# Designing an antibody Fv against a Mycobacterium fragae DUF732 protein

The target is a DUF732 domain-containing protein from Mycobacterium fragae: MVAGIWLAPIAHADPQDQPFLSFLAEHNVGGDANTAIRAAHIACAQFTDGLPTSTVEAIVARQVPAVGGDRYWIMAGARQFYCPN

The starting Fv, numbered sequentially along each chain: VH: EVQLQESGPSLVKPSQTLSLTCSVTGDSITRTSWSWIRKFPGNKLEYMGYIGASGRTYYHPSLKSRISITRDTSKNQYYLQLNSVTTEDTATYYCARGDLAYWGQGTSVTVSS VL: DIVLTQSPATLSVTPGDSVSLSCRASQSVSKYLHWYQQKSHESPRLLIKYANELVSGIPSRFSGSGSGTDFTLSINSVETEDFGMYFCQQDYESPKTFGGGTKLEIK

The predicted pose of the binder on its target:
Amino acid sequence: MVAGIWLAPIAHADPQDQPFLSFLAEHNVGGDANTAIRAAHIACAQFTDGLPTSTVEAIVARQVPAVGGDRYWIMAGARQFYCPN
Amino acid sequence: EVQLQESGPSLVKPSQTLSLTCSVTGDSITRTSWSWIRKFPGNKLEYMGYIGASGRTYYHPSLKSRISITRDTSKNQYYLQLNSVTTEDTATYYCARGDLAYWGQGTSVTVSS
Amino acid sequence: DIVLTQSPATLSVTPGDSVSLSCRASQSVSKYLHWYQQKSHESPRLLIKYANELVSGIPSRFSGSGSGTDFTLSINSVETEDFGMYFCQQDYESPKTFGGGTKLEIK
Repeated sequence: MVAGIWLAPIAHADPQDQPFLSFLAEHNVGGDANTAIRAAHIACAQFTDGLPTSTVEAIVARQVPAVGGDRYWIMAGARQFYCPN
Repeated sequence: EVQLQESGPSLVKPSQTLSLTCSVTGDSITRTSWSWIRKFPGNKLEYMGYIGASGRTYYHPSLKSRISITRDTSKNQYYLQLNSVTTEDTATYYCARGDLAYWGQGTSVTVSS
Repeated sequence: DIVLTQSPATLSVTPGDSVSLSCRASQSVSKYLHWYQQKSHESPRLLIKYANELVSGIPSRFSGSGSGTDFTLSINSVETEDFGMYFCQQDYESPKTFGGGTKLEIK
């Protein structure tokens, strides 16, 4: 048996996860880190497929409702840390 | 650095198909979305459509019956076809990355008998 | 389609003047409004994204403000290289649309 926190979350972490979470913290976005990361990846997949911002917002709202009103900063972070652009 | 360059004919006859090529260097066209925009005489800009990273396309509703955007990933090129052109399609045509931060230099197309 | 109305159509100024260009949307586009400059025989150049984010490499005399339906591009102390066309563009919903443009010209 090993210390769970170090093995479970870090074993699958993208190197961009920490800068992304720090960005969210700078903008007073709290909540579950894994939920925010999932929402960012969903948003980024839609952005790279050319979808307009309002459509991406609606998709994130439907698929990851837990992020609520923090969607703006999560989508901004997605563009900065995860999207190829 | 990403660079885009349009190529194709400068003169097309009414009722024919306008075909343009955008050649992209500095990034793979499968990584994000890529757009076509045109600028009419009189400085009116119109967003025509895009091809996304997955190959999904979007077309402006007014053009949907006549427009096709395709790509050749091995050549890192994407294409515009506009069928059944009229003189109203006379414009400068631009290719651009989907975030519209990088544009080609534009190619002038005249539709005339 | 979301209509973007730019005013004035033409703005004649002397270098050194400070100016503001208006863009009004027919319905809210939130902060998803971008500003471009296009000089003669050139492609559009992105200046401001998301209403107020200055693009890297753009001079700090350019700034943007607004949200919803009313947006402003400001140029503090216009320089001779600033003359040309300015367009706003929204990507809040499809189709993406552009404003009709404001021509900034020397007085």

All structures and binding outcomes here are computed predictions, and none comes from an experiment.

## Light-chain aromatics and their heavy-chain partners

Problem: Light Y32 lies against target T53 and Y72 and hydrogen-bonds to E57, while light Y92 holds target S54 through its backbone. How does light Y32→F/Y92→H compare with the starting template?

Solution: The variant is less likely to bind, by the model, and has no reliable placement. Phenylalanine lacks the hydroxyl that reached E57, but neither mutation can be singled out.

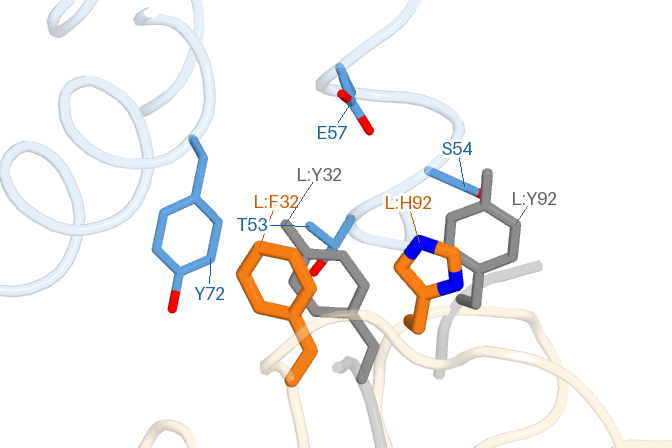
Light Y92→H/Y32→F near target T53, S54, E57 and Y72, with old side chains gray, new ones orange and target residues blue. Only one of the repeated predictions is pictured each time, with dashes for its possible hydrogen bonds; the text goes by what most predictions agree on, which may be fewer bonds.

Problem: Heavy G52 grazes target T48 and D49, heavy S54 hydrogen-bonds to D49, light Y32 meets T53, E57 and Y72, and light E53 has no steady partner. What follows from heavy G52→F/S54→N with light Y32→Q/E53→I?

Solution: This set is expected to hurt, and its docking is uncertain. A ring in place of glycine may crowd the loop against T48 and D49.

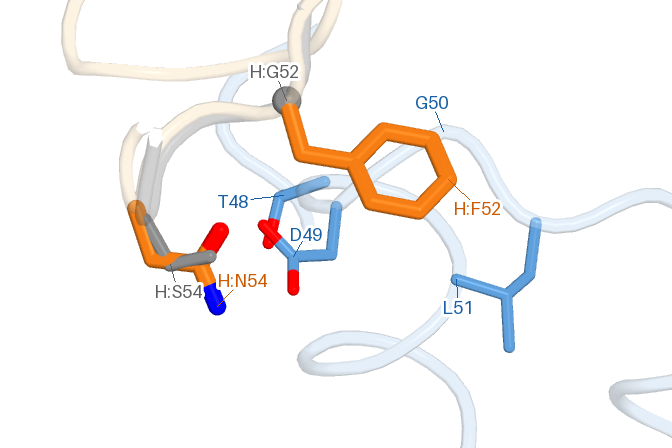
Heavy G52→F/S54→N laid onto the template's pose, beside target T48, D49, G50 and L51.

Problem: Light Y50 rests on and hydrogen-bonds to target R79, and light E93 brushes P52 and S54. Heavy S54 still holds D49, and light Y32 the T53 patch. What about heavy S54→Y with light Y32→S/Y50→I/E93→L?

Solution: The prediction falls far below the template, with no dependable pose. Losing the side-chain bonds to D49 and R79 together may contribute.

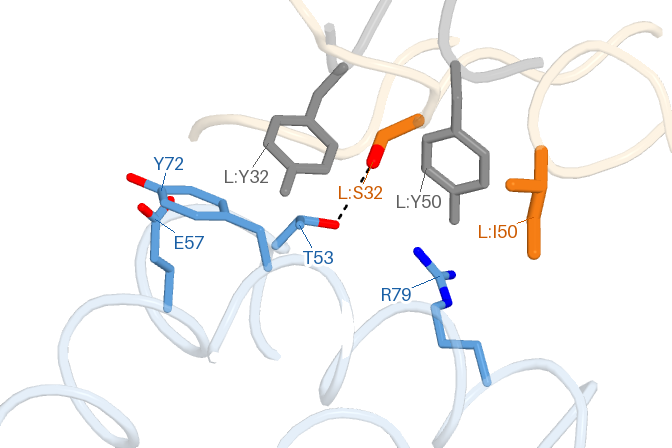
Light Y32→S/Y50→I with target T53, E57, Y72 and R79.

Problem: Heavy A53 sits on target T48 and makes backbone bonds to T48 and D49; light D91 bonds likewise to T53. Heavy R31 skims T48, and light S94 touches P52. How does heavy R31→L/A53→P with light D91→G/S94→T fare?

Solution: It is computed to be strongly unfavorable, and the model cannot place it securely. Proline has no backbone NH to donate, which could disrupt the bonding at T48 and D49.

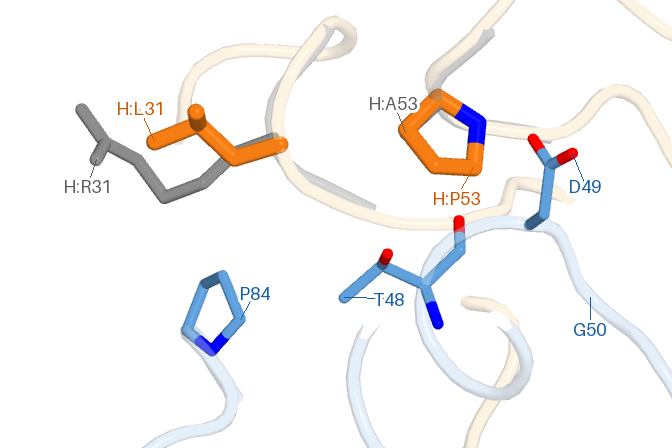
Heavy A53→P/R31→L laid onto the template's pose, near target T48, D49, G50 and P84.

## Around target T48, G50 and P52

Problem: Heavy S33 shares a backbone bond with target T48. Heavy Y50 covers target G50 and hydrogen-bonds to its backbone. What does heavy S33→T/Y50→F do?

Solution: Predicted binding is about unchanged, so the template stays. F50 keeps the packing without the bond, while T33 bonds to the T48 and G50 backbones. Light D91 gains a salt bridge to R79, but packing on N85 and R79 is lost. The gains and losses seem to cancel.

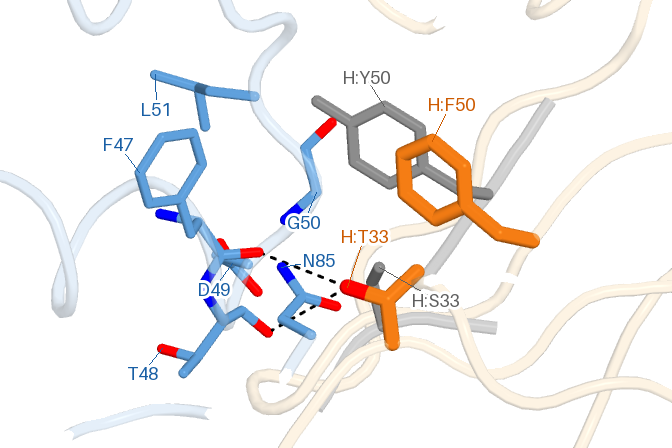
Heavy S33→T/Y50→F beside target F47, T48, D49, G50, L51 and N85.

Problem: Heavy Y50 lies on target G50, and light Y32 contacts T53, E57 and Y72. What is the effect of heavy Y50→W with light Y32→G?

Solution: The pair is expected to help and becomes the template. W50 spans G50 and P52 and bonds to the D49 backbone, and light K96 gains a bond to the G50 backbone. Light G32 has no lasting contact. Wider coverage of the target loop may contribute, though neither mutation is tested alone.

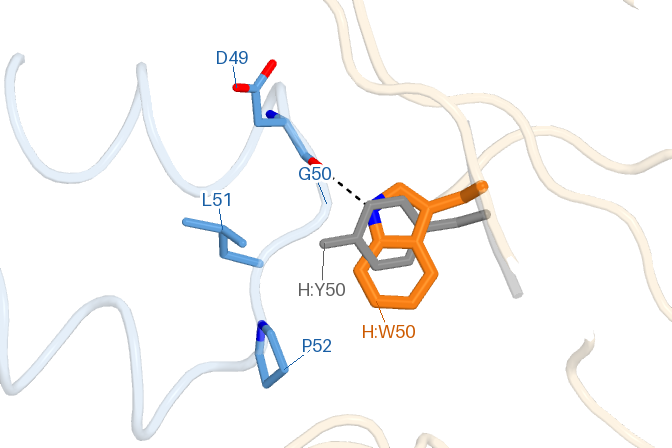
Heavy Y50→W with target D49, G50, L51 and P52.

Problem: Heavy R31 now touches target P84 and bonds to the N85 backbone. Heavy S33 bonds to T48, heavy Y58 leans on L51, and light Y50 on R79. Where does heavy R31→S/S33→K/Y58→F with light Y50→S land?

Solution: It scores far below the template in the model, without a trustworthy pose. Lysine may be too long beside T48, and the serines probably cannot reach P84 and R79.

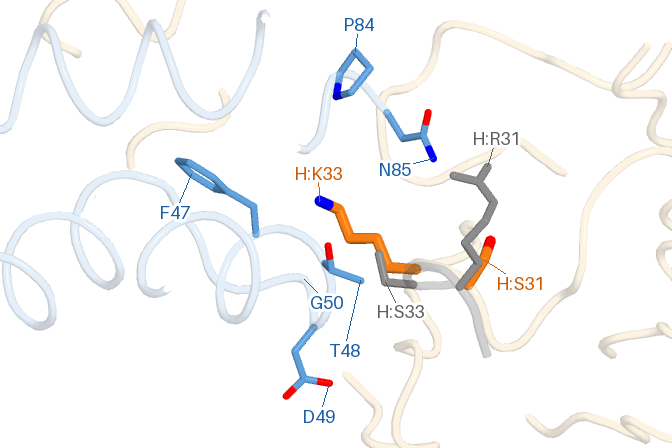
Heavy S33→K/R31→S near target F47, T48, D49, G50, P84 and N85.

Problem: Heavy W50 covers target G50 and P52, light Y92 lies along T53 and S54, and light S94 only grazes P52. What comes of heavy W50→Y with light Y92→H/S94→D?

Solution: This variant is more likely to bind, by the model, and takes over as template, keeping light G32. Heavy Y50 bonds to the G50 backbone again, H92 holds S54, D94 settles against P52, and heavy R56 meets D49. D94 may supply the contact that tryptophan gives up. H92 also appeared in an unfavorable variant, so context seems to matter.

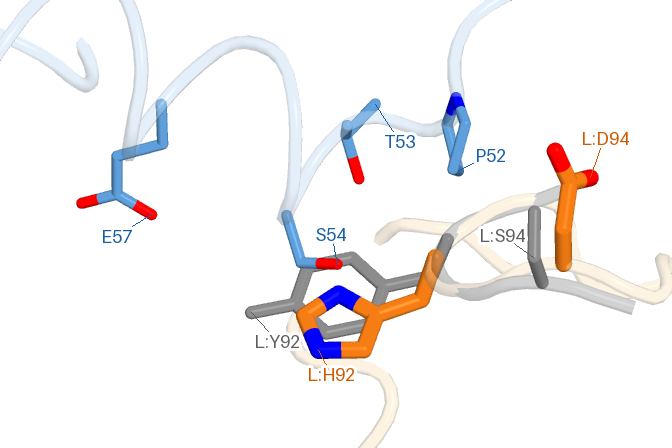
Light Y92→H/S94→D with target P52, T53, S54 and E57.

Problem: Heavy R31 touches target P84, and heavy Y50 packs and bonds at G50. How does heavy R31→G/Y50→P compare?

Solution: The model rates it unfavorable, and the pose shifts. P50 ends up at P84 and N85, G31 brushes Q16, and heavy R56 and R97 lose their packing on D49 and N85. An aromatic ring over G50 probably helps position the Fv.

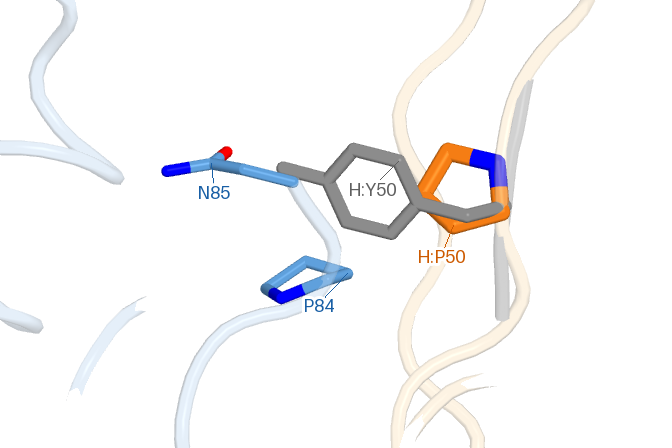
Heavy Y50→P near target P84 and N85, with the old binder laid onto the new pose.

## Target T53 and S54 and the neighboring loop

Problem: Heavy A53 fits against target T48, light H92 holds S54, light D94 touches P52, and light K96 bonds to the G50 backbone. What does heavy A53→T with light H92→Y/D94→G/K96→R bring?

Solution: It is expected to hurt greatly. Heavy T53 loses the backbone bond to T48, and G94 scarcely reaches P52. Yet Y92 adds bonds to target T53 and E57, R96 keeps G50, and heavy R56 forms a salt bridge with D49. The contacts do not explain so large a drop.

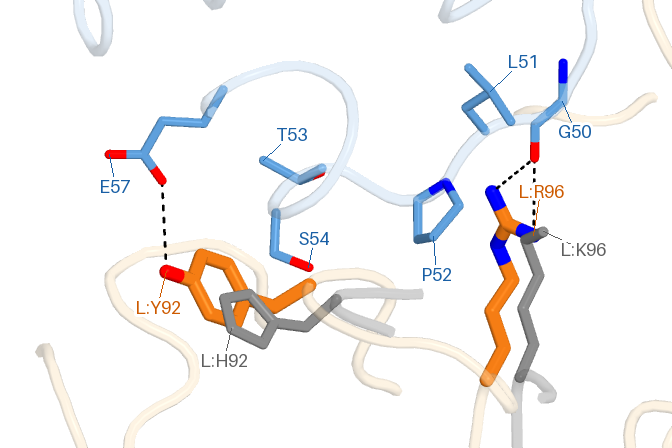
Light H92→Y/K96→R with target G50, L51, P52, T53, S54 and E57.

Problem: Heavy S33 and A53 make backbone bonds to target T48, light D91 to T53, and light H92 to S54. What happens with heavy S33→Y/A53→Y and light D91→G/H92→Y?

Solution: Binding becomes much less likely, by the model, and the Fv docks differently. Heavy Y33 moves to P84, heavy Y53 to Y82 and P84, light G91 toward R79, and light Y92 to T53, Y72 and R79. The rings probably cannot fit beside T48.

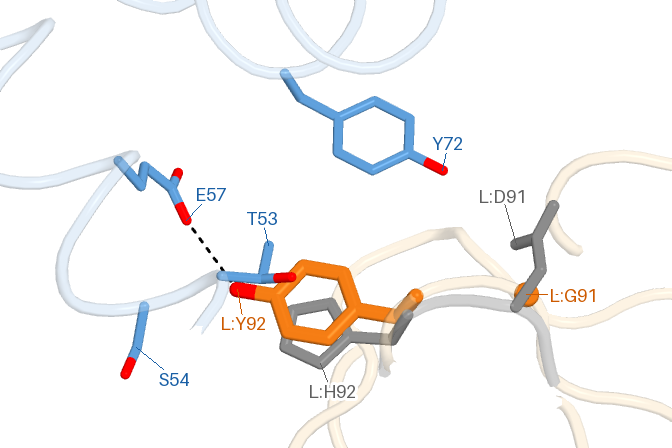
Light H92→Y/D91→G near target T53, S54, E57 and Y72, with the old binder laid onto the new pose.

Problem: Heavy D27 and light G32 have no steady partners. Heavy R56 lies on target D49 and L51, and light H92 on S54. How does heavy D27→S/R56→Y with light G32→F/H92→S fare?

Solution: The prediction scores above the template, which this variant replaces. F32 covers T53, S54 and Y72, while S92 keeps a backbone bond to S54 and adds one from its hydroxyl. Y56 retains D49 and L51, and heavy S27, R31 and T32 engage N85. A small residue at light 92 may leave room for F32, though credit cannot be divided.

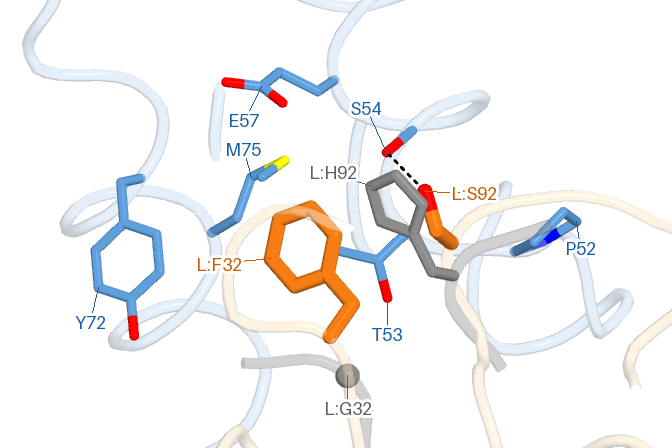
Light H92→S/G32→F with target P52, T53, S54, E57, Y72 and M75.

Problem: Light F32 spans target T53, S54 and Y72, and light D94 rests on P52. What about light F32→P/D94→E?

Solution: The change is computed to be unfavorable. E94 still touches P52, but P32 reaches only T53, and heavy-chain contacts with N85, P84 and D49 drop away. Proline may cover too little or distort its loop.

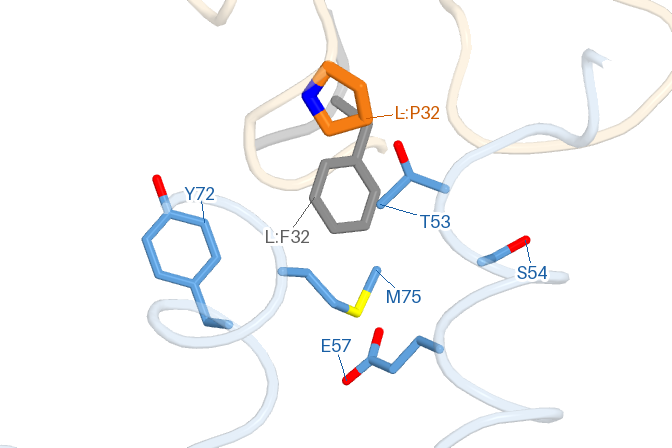
Light F32→P with target T53, S54, E57, Y72 and M75.

## The heavy-chain loops at T48 and D49

Problem: Heavy G52 lightly touches target T48 and D49, and heavy G55 skims D49. What does heavy G52→A/G55→N do?

Solution: It is expected to hurt severely, and no convincing pose emerges. Glycine permits close approach and unusual backbone angles, and this loop may need either.

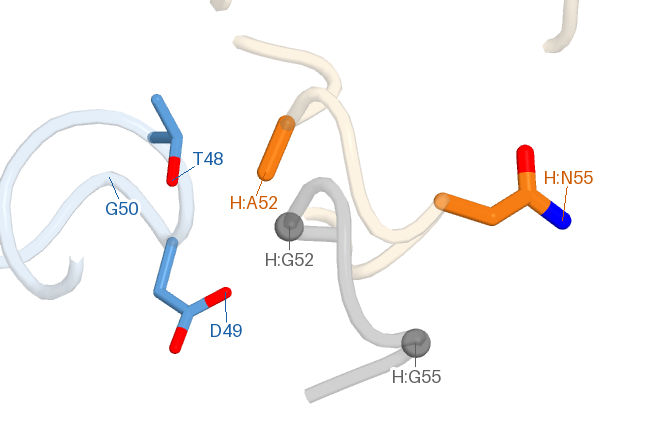
Heavy G52→A/G55→N beside target T48, D49 and G50.

Problem: Heavy Y50 covers target D49 and G50, heavy A53 bonds to T48 and D49, and light K31 grazes Y72. How does heavy Y50→R/A53→N with light K31→I compare?

Solution: The model scores it far below the template, in a shifted pose. R50 keeps G50, N53 keeps T48, and I31 reaches Y72 and W73. Both heavy positions lose D49, however, and heavy S27 and R31 release the target's C-terminus, losses that may outweigh the gains.

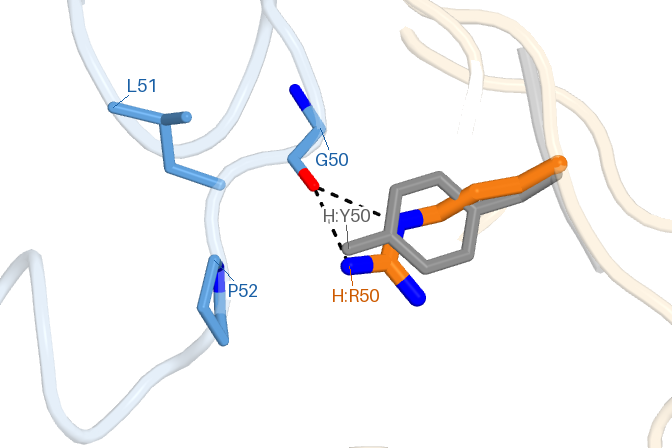
Heavy Y50→R near target G50, L51 and P52, with the old binder laid onto the new pose.

Problem: Heavy S33 bonds to target T48, heavy G52 sits near T48 and D49, and light D94 touches P52. What follows from heavy S33→R/G52→L with light D94→G?

Solution: The variant is far less likely to bind, by the model, and its position is unresolved. Bulk beside T48 is again a plausible cause.

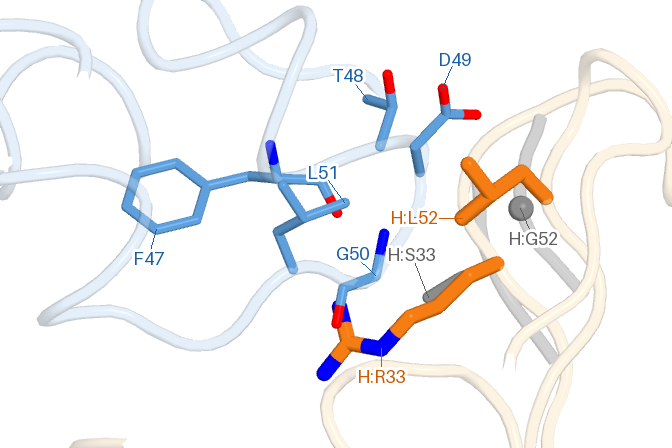
Heavy S33→R/G52→L laid onto the template's pose, near target F47, T48, D49, G50 and L51.

## What the target wants

The best design carries heavy D27→S/R56→Y and light Y32→F/Y92→S/S94→D. It has a confidently modelled interface and is predicted to be far more likely to bind than the start: VH: EVQLQESGPSLVKPSQTLSLTCSVTGSSITRTSWSWIRKFPGNKLEYMGYIGASGYTYYHPSLKSRISITRDTSKNQYYLQLNSVTTEDTATYYCARGDLAYWGQGTSVTVSS VL: DIVLTQSPATLSVTPGDSVSLSCRASQSVSKFLHWYQQKSHESPRLLIKYANELVSGIPSRFSGSGSGTDFTLSINSVETEDFGMYFCQQDSEDPKTFGGGTKLEIK

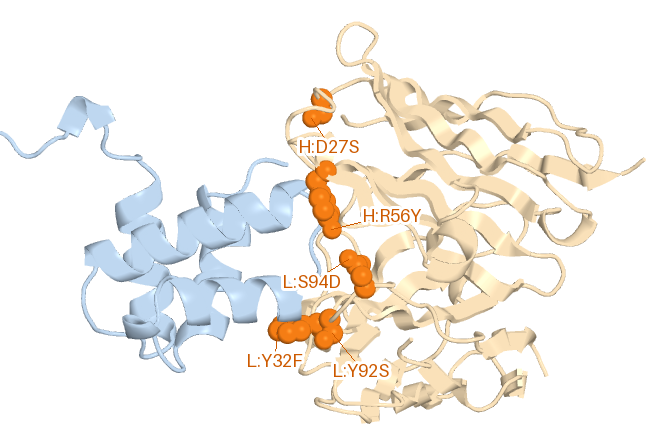
The final complex, with the target pale blue, the binder pale orange and side chains that differ from the start as orange spheres.

The predictions favor a close backbone fit along target T48 to S54. At T48 and D49, that means serine or threonine at heavy 33, with heavy G52, A53, S54 and G55 preserved. Target G50 suits an aromatic at heavy 50, and heavy Y56 covers D49 and L51.

Light D91 and S92 bond to T53 and S54, light D94 and K96 meet P52, and light F32 covers T53 and Y72, though its value seems to depend on its neighbors. Light Y50 holds R79, while heavy S27, R31, T32 and R97 surround P84 and N85.

Although the evidence comes from combined mutations, the predictions argue against bulk at heavy 33, 52 and 53, proline at heavy 50, heavy 53 or light 32, and glycine at light 91 or 94.